# Designing an antibody Fv against a RelE family toxin

The target is the RelE family toxin component of a toxin-antitoxin system from Capnocytophaga.

Target sequence: MKTKWTINAKLALFNTLDYWTERNDSETYSNKIIVETEKALKEIQENPYQKKYYSEKINLYLKIFFKGKFALYYRIIEEETTIWIIDFRSTKQKPLF

Starting heavy (HC) and light (LC) variable domains, each numbered sequentially: VH: EVQLVESGGGLVQPGGSLRLSCAASEFSESYIVMSWVRQAPGKGLEWVSVIYYIILTFYADSVKGRFTISRDSSKNTLYLQMNSLRAEDTAVYYCARVKNKAVLAYWGQGTLVTVSS VL: DIQMTQPPSPLFASVGDRVTITCRASQSIGYSLAWYQQKPGKAPKLLIYKRSNLQSGVPSRFSGSGSETEFTLTISSLQPDDFATYYCQQTYTVPPTFGQGTKVEIK

Computed backbone of the complex, before any changes:
Amino acid sequence: MKTKWTINAKLALFNTLDYWTERNDSETYSNKIIVETEKALKEIQENPYQKKYYSEKINLYLKIFFKGKFALYYRIIEEETTIWIIDFRSTKQKPLF
Amino acid sequence: EVQLVESGGGLVQPGGSLRLSCAASEFSESYIVMSWVRQAPGKGLEWVSVIYYIILTFYADSVKGRFTISRDSSKNTLYLQMNSLRAEDTAVYYCARVKNKAVLAYWGQGTLVTVSS
Amino acid sequence: DIQMTQPPSPLFASVGDRVTITCRASQSIGYSLAWYQQKPGKAPKLLIYKRSNLQSGVPSRFSGSGSETEFTLTISSLQPDDFATYYCQQTYTVPPTFGQGTKVEIK
């Protein structure tokens, strides 16, 4: 399955990277977030239909990664053979579910 | 420091395609964010695209849907696939390493793309 | 998109002059501004980022100031190597737009 990002999800990741780069006056942590996000996406592609972190109410899957610090929310569109990344959040933010 | 070398430029007819390459010795933590910028002859700089590792891409509106930024599986080479080329795409194309979200810290020497009948 | 405006080119100056180049943003960008130098036939070179941070290897005669919508690049004593075109760029949001450039020419 290929992955695609909604515009809102892209901006959420971009704003997270911006926040940490500005706060640290360094790109080092933001670059780690990027690398860990790719690892999480590969894990989602390998096992997309996990049930443990799934909300039937809003039809969303959740992947927590980078030592529990960040979350990807995704939806599977089987007709397109595509995993849509719907949101990216810090686990300090209010979860979608 | 890593040298950036662009290639793949040339003369192409309108509606044609080209694939630009940017070779770097390392796409490690230092070169994880890369960008393409272009400069039409005698004109200023125009940002084209950025890629965050291999997952997140942004495009200028003028190229969205026609150009695709990517990296290979080794992550040593950055690409710009340019389709449906127009005369206004004629420019020198630079690849650059990004720091501090959008700052272009290191630039290649550029490759010329000419779109002409 | 955030528009970046630089004064009309060229700007004429002599060796030893104090040169100022201004850049205006169409909306507030905080301190998120970079300056680049470009000589004919060469790639641009980063001079200053985040308004006032000098890139490694850039001479101390270059400095940046301003905030929000008004920014200035200053060359305290112009050297022969400084005759070039200077671009500002906002680094606040996507797309990270450039000014049209200001060419510094010999008087």
């Amino acid at each position: 399955m290929k992955t695609k990002w909604t515009i809102n999800a892209k901006l959420a990741l971009f704003n997270t990277l911006d926040y940490w780069t500005e706060r640290n006056d360094s790109e080092t942590y933001s670059n780690k977030i990027i690398v860990e996000t790719e690892k999480a996406l590969k894990e989602i592609q390998e096992n997309p239909y996990q049930k443990k972190y799934y909300s039937e109410k809003i039809n969303l899957y959740l992947k927590i990664f980078f030592k529990g610090k960040f979350a990807l929310y995704y939806r599977i569109i089987e007709e397109e053979t595509t995993i849509w990344i719907i949101d990216f959040r810090s686990t300090k933010q209010k979860p979608l579910f | 420091e890593v040298q950036l070398v662009e290639s793949g430029g040339g003369l192409v007819q309108p509606g044609g395609s080209l694939r630009l390459s940017c070779a770097a010795s390392e796409f490690s933590e230092s070169y994880i964010v890369m960008s393409w910028v272009r400069q039409a002859p005698g004109k200023g700089l125009e940002w084209v695209s950025v890629i965050y590792y291999i997952i997140l891409t942004f495009y200028a509106d003028s190229v969205k849907g026609r150009f695709t930024i990517s990296r290979d599986s080794s992550k040593n080479t950055l690409y710009l696939q340019m389709n449906s080329l127009r005369a206004e795409d004629t420019a020198v194309y630079y690849c650059a390493r990004v720091k501090n979200k959008a700052v272009l810290a290191y630039w290649g020497q550029g490759t010329l793309v000419t779109v002409s009948s | 998109d955030i528009q970046m405006t630089q004064p009309p080119s060229p700007l004429f100056a002599s060796v030893g002059d104090r040169v100022t180049i201004t850049c205006r943003a169409s909306q507030s960008i905080g301190y998120s501004l970079a300056w680049y130098q470009q000589k004919p036939g060469k790639a641009p070179k980063l001079l200053i980022y985040k308004r006032s941070n000098l890139q490694s290897g850039v001479p101390s005669r270059f400095s940046g100031s301003g905030s929000e919508t008004e920014f200035t690049l200053t060359i305290s004593s112009l050297q022969p190597d400084d005759f070039a075109t200077y671009y500002c760029q906002q680094t606040y949001t996507v797309p990270p737009t450039f000014g049209q450039g200001t060419k510094v020419e010999i008087k």

Every structure and outcome described here comes from computational prediction rather than measurement.

## 1. HC position 56

What does L to P at HC position 56 do?

The modelled interface deteriorates, so the starting design remains the parent. Leucine rests against target K10 and L13, whereas the mutant cannot be placed reliably. Proline may distort this loop, CDR-H2.

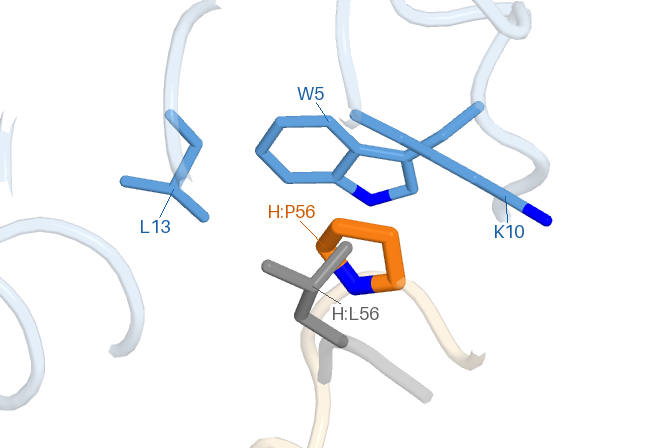
L to P at HC position 56, with the old side chain gray, the new one orange, and target W5, K10 and L13 blue. Only one of the repeated predictions is pictured each time, with dashes for its possible hydrogen bonds; the text goes by what most predictions agree on, which may be fewer bonds.

## 2. LC position 32

Does S to A at LC position 32 matter?

Predicted binding is essentially unchanged, and the parent stays. Neither small side chain keeps a consistent contact with the target.

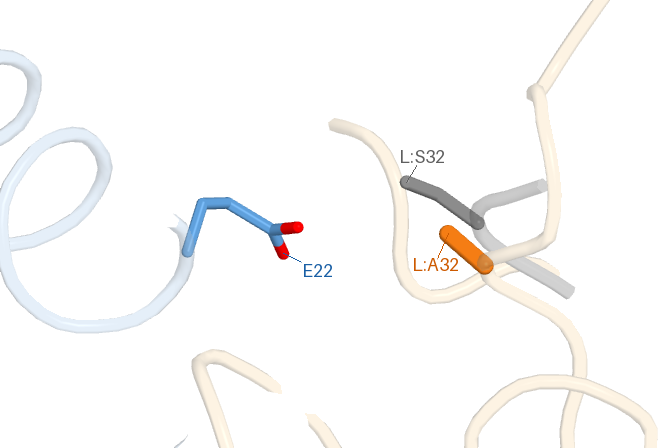
S to A at LC position 32, with target E22.

## 3. HC position 53

How does Y to I at HC position 53 fare?

The substitution is expected to reduce affinity and is dropped. Tyrosine lies against target I34, V35 and E38. Isoleucine keeps I34 and reaches L13 but loses the other two, suggesting that the ring covers this helix better.

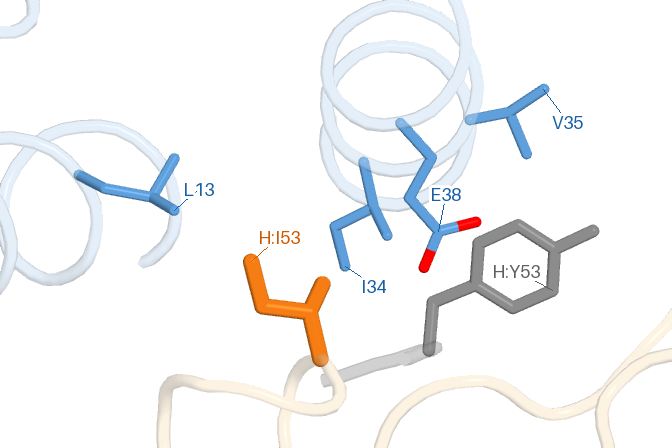
Y to I at HC position 53, with target L13, I34, V35 and E38.

## 4. HC position 29

What follows from E to T at HC position 29?

The modelled interface improves, and this mutant becomes the parent. Glutamate only grazes target N31 and threonine has no stable contact, so the effect seems indirect. The binder repositions: HC I54 and I55 trade some packing for backbone hydrogen bonds to target E38, and HC L56 meets target W5.

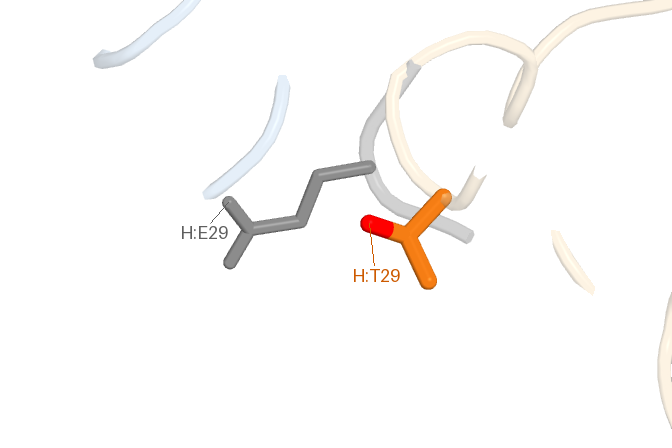
E to T at HC position 29, with no target residue near enough to draw.

## 5. HC position 53

What is the effect of Y to F at HC position 53?

It is predicted to diminish binding and is not kept. The ring exchanges target V35 for I34, the binder shifts, and HC residues 54 to 56 lose their backbone hydrogen bonds to target E38. The tyrosine hydroxyl may help orient the loop.

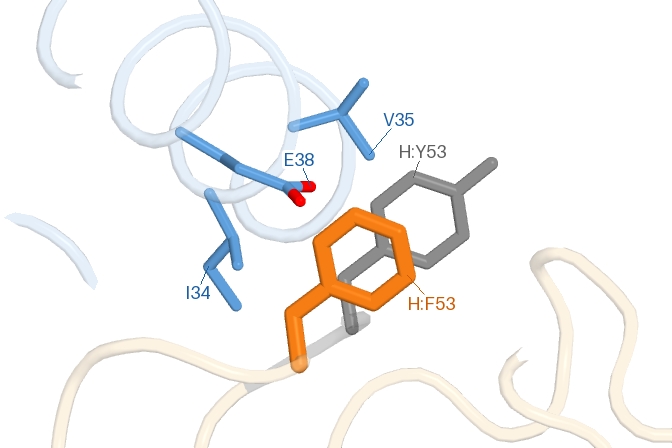
Y to F at HC position 53, with target I34, V35 and E38.

## 6. HC position 54

What happens with I to N at HC position 54?

The modelled interface deteriorates, so the parent stands. Isoleucine makes a backbone hydrogen bond to target E38, which asparagine merely brushes. HC I55 and L56 lose their bonds to that glutamate too, apparently outweighing new packing nearby.

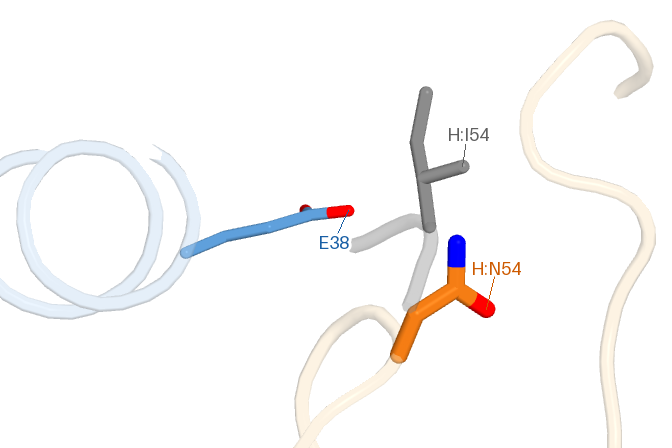
I to N at HC position 54, with target E38.

## 7. HC position 33

How does V to M at HC position 33 turn out?

This change is expected to reduce affinity and is discarded. A marginal contact with target I34 gives way to one with target E27. The longer side chain may displace the binder, which moves and loses backbone hydrogen bonds to target E38.

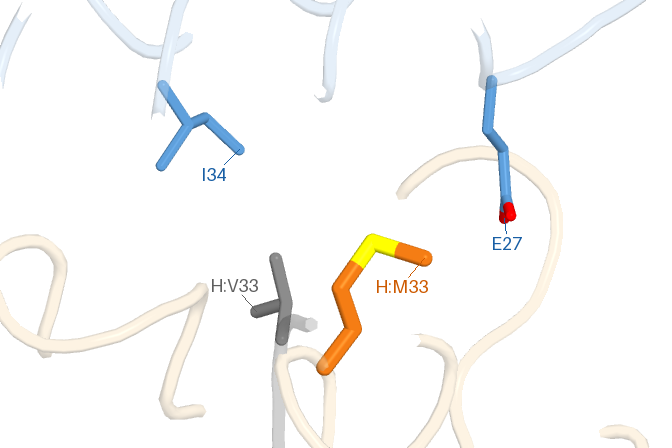
V to M at HC position 33, with target E27 and I34.

## 8. HC position 97

What comes of R to K at HC position 97?

Lysine is predicted to diminish binding, so arginine stays. Both form a salt bridge with target E27, which leaves the difference unexplained locally. Elsewhere, HC I54 and I55 lose their backbone hydrogen bonds to target E38.

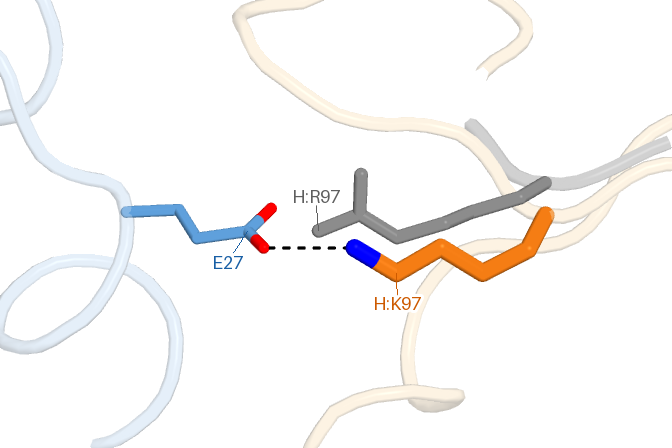
R to K at HC position 97, with target E27.

## 9. HC position 56

How does the design respond to L to D at HC position 56?

The modelled interface deteriorates sharply, and the mutant is dropped. The parent's leucine touches target W5 and E38, with a backbone hydrogen bond to the latter. Aspartate yields no dependable binding arrangement, plausibly because it removes hydrophobic surface and puts negative charge beside a glutamate.

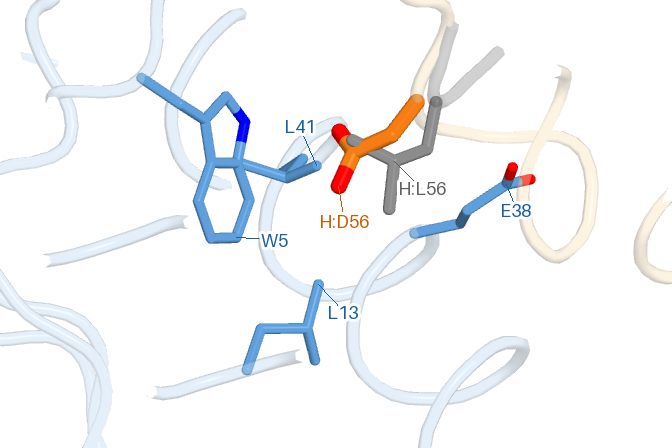
L to D at HC position 56, overlaid on the parent's pose, with target W5, L13, E38 and L41.

## 10. HC position 52

What does Y to H at HC position 52 bring?

Histidine is expected to reduce affinity greatly and is not retained. Tyrosine contacts target F14 and I34, while histidine keeps only F14. The binder also moves, losing backbone hydrogen bonds to target E38. A smaller, more polar ring probably suits this hydrophobic patch poorly.

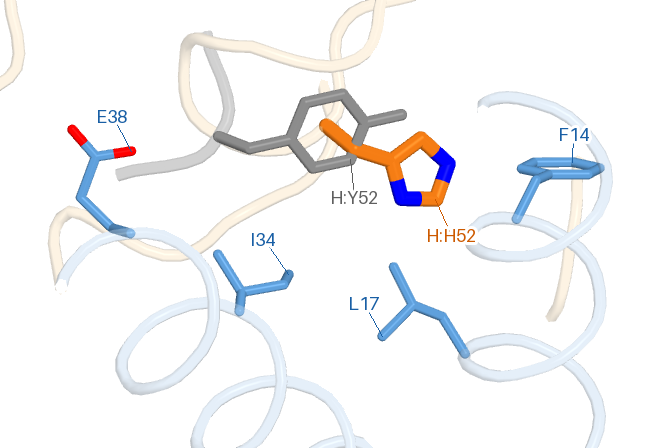
Y to H at HC position 52, with target F14, L17, I34 and E38.

## 11. HC position 52

How does Y to F at HC position 52 fare?

It is predicted to boost binding and is carried forward. Phenylalanine retains target F14 and I34 and adds L17. This nonpolar patch appears to favor the six-membered ring without its hydroxyl.

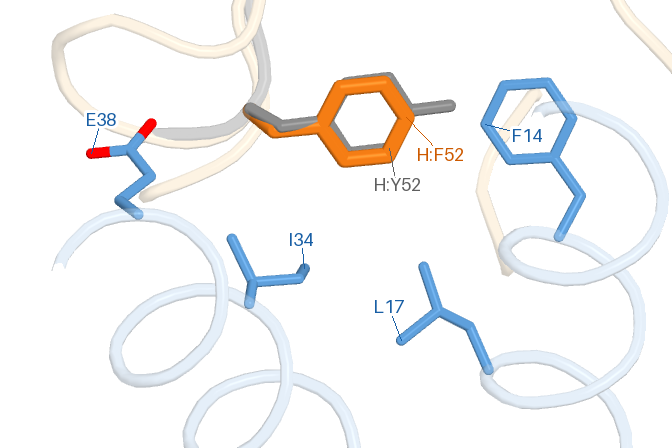
Y to F at HC position 52, with target F14, L17, I34 and E38.

## 12. HC positions 54 and 55, LC position 32

What results from combining I to N at HC position 54, I to V at HC position 55 and S to R at LC position 32?

The modelled interface improves, giving a new parent. HC N54 replaces a backbone hydrogen bond to target E38 with another hydrogen bond and packing. HC V55 loses its position's backbone bond to E38 but forms one to target W5, and nestles against W5, T37, E38 and L41. Where serine had no lasting contact, LC R32 forms a salt bridge with target D18 and touches E22.

No single substitution can take the credit. Asparagine alone fares worse in mutant 6, so it either depends on its partners or is offset by them.

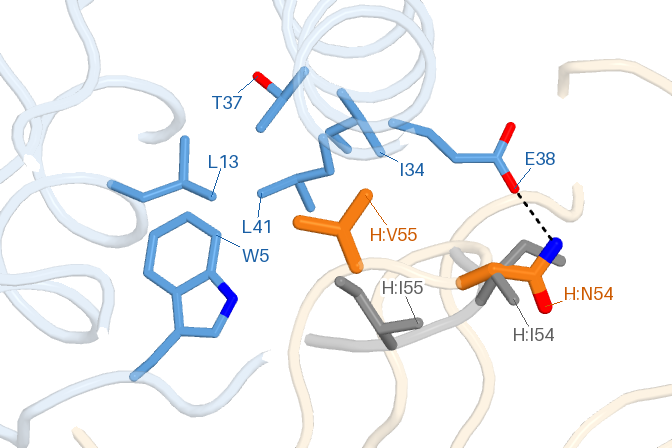
I to N at HC position 54 and I to V at 55, with the old binder overlaid on the new pose beside target W5, T37, E38 and L41.

## 13. HC position 56

What is the effect of L to I at HC position 56?

Isoleucine is expected to enhance affinity and joins the parent. Both isomers contact target W5, K10 and L13, while nearby HC F58 gains target L11. The different branching may fit better, though the unchanged partners cannot establish that.

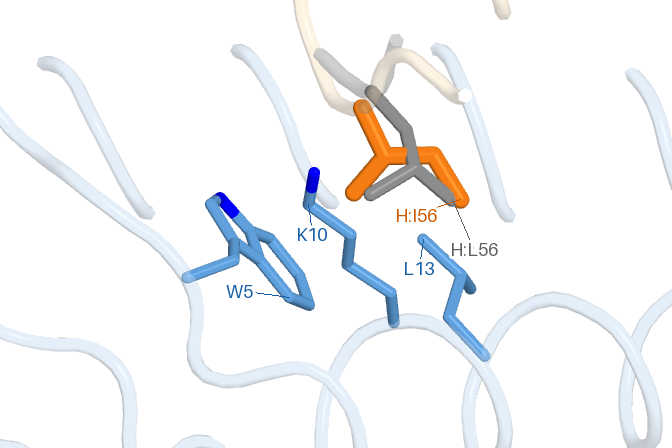
L to I at HC position 56, with target W5, K10 and L13.

## 14. HC positions 53, 55 and 100

What results from combining Y to G at position 53, V to Y at position 55 and N to K at position 100, all in HC?

Together they are predicted to diminish binding severely, and none is kept. Glycine gives up the ring's packing against target I34, V35 and E38. HC Y55 loses target W5 and T37, moving its backbone hydrogen bond to E38. HC K100 swaps a backbone bond to target E27 for a salt bridge with D25. Lost packing is a plausible cause, but the individual effects cannot be separated.

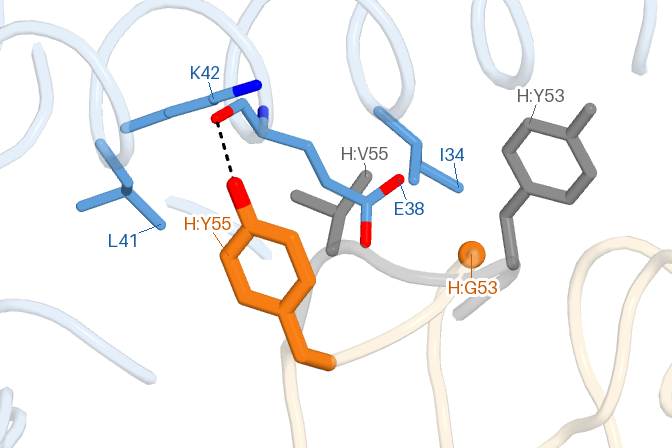
Y to G at HC position 53 and V to Y at 55, with the old binder overlaid on the new pose beside target I34, E38, L41 and K42.

## 15. HC position 101

What happens with K to L at HC position 101?

The modelled interface improves, and leucine is carried forward. Lysine lies against target F14 and D18, forming a salt bridge with the latter. Leucine loses the bridge but still touches both and adds target L17. Hydrophobic coverage seems worth more here, perhaps because LC R32 already pairs with target D18.

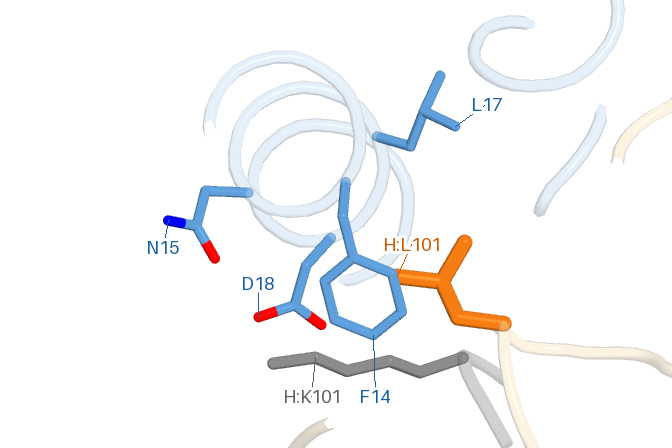
K to L at HC position 101, with target F14, N15, L17 and D18.

## 16. HC position 56

How does I to Y at HC position 56 turn out?

It is expected to reduce affinity substantially, so isoleucine stays. Tyrosine keeps target W5 and L13 and hydrogen bonds to E38, but loses K10. HC I32 also parts from target N31 and I34, suggesting that the bulky ring disturbs the wider fit.

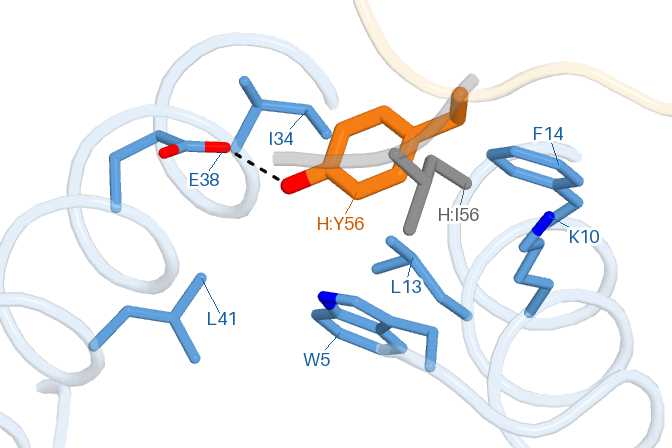
I to Y at HC position 56, with target W5, K10, L13 and E38.

## 17. HC position 98

What does V to N at HC position 98 do?

The modelled interface holds about level, and the parent is retained. Valine scarcely reaches target E27 and asparagine has no persistent contact, so little seems at stake.

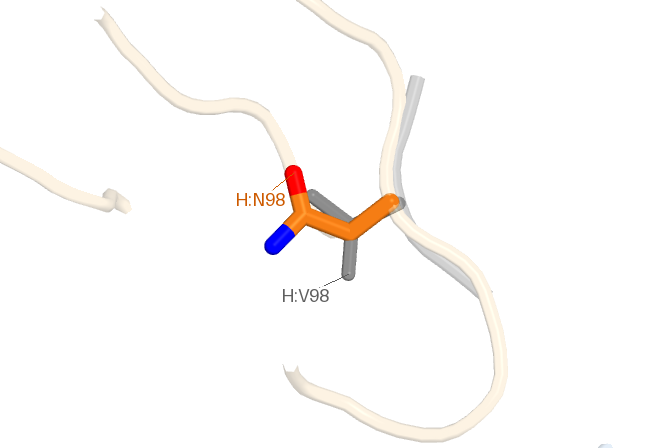
V to N at HC position 98, with no target residue near enough to draw.

## What the target favors

The best design is mutant 15, predicted to bind far better than the start, with a confidently modelled interface. It carries HC T29, F52, N54, V55, I56 and L101, plus LC R32.

Final sequence: VH: EVQLVESGGGLVQPGGSLRLSCAASEFSTSYIVMSWVRQAPGKGLEWVSVIFYNVITFYADSVKGRFTISRDSSKNTLYLQMNSLRAEDTAVYYCARVKNLAVLAYWGQGTLVTVSS VL: DIQMTQPPSPLFASVGDRVTITCRASQSIGYRLAWYQQKPGKAPKLLIYKRSNLQSGVPSRFSGSGSETEFTLTISSLQPDDFATYYCQQTYTVPPTFGQGTKVEIK

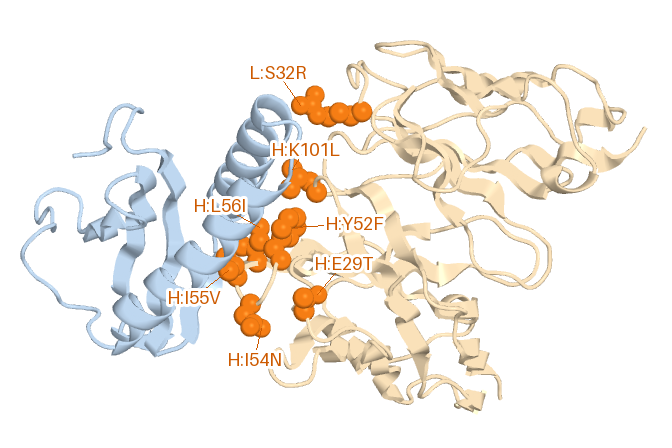
The final complex, with the target pale blue, the binder pale orange and side chains that differ from the start as orange spheres.

The predictions favor an interface centered on CDR-H2. In HC, this means phenylalanine at 52 against target F14 and L17, tyrosine at 53 across target I34, V35 and E38, and a branched aliphatic residue at 56, preferably isoleucine, against target W5, K10 and L13. HC L101 extends the hydrophobic coverage, while HC T29 seems to help indirectly.

Polar contacts surround this core. HC N54 hydrogen bonds to target E38, compact HC V55 makes a backbone bond to target W5, and positive LC R32 pairs with target D18 and E22, although these three are supported only as a set. LC K50 meets target D25 on the same acidic stretch.

In HC, the predictions argue against proline, aspartate or tyrosine at 56, histidine at 52, isoleucine or phenylalanine at 53, methionine at 33 and lysine at 97.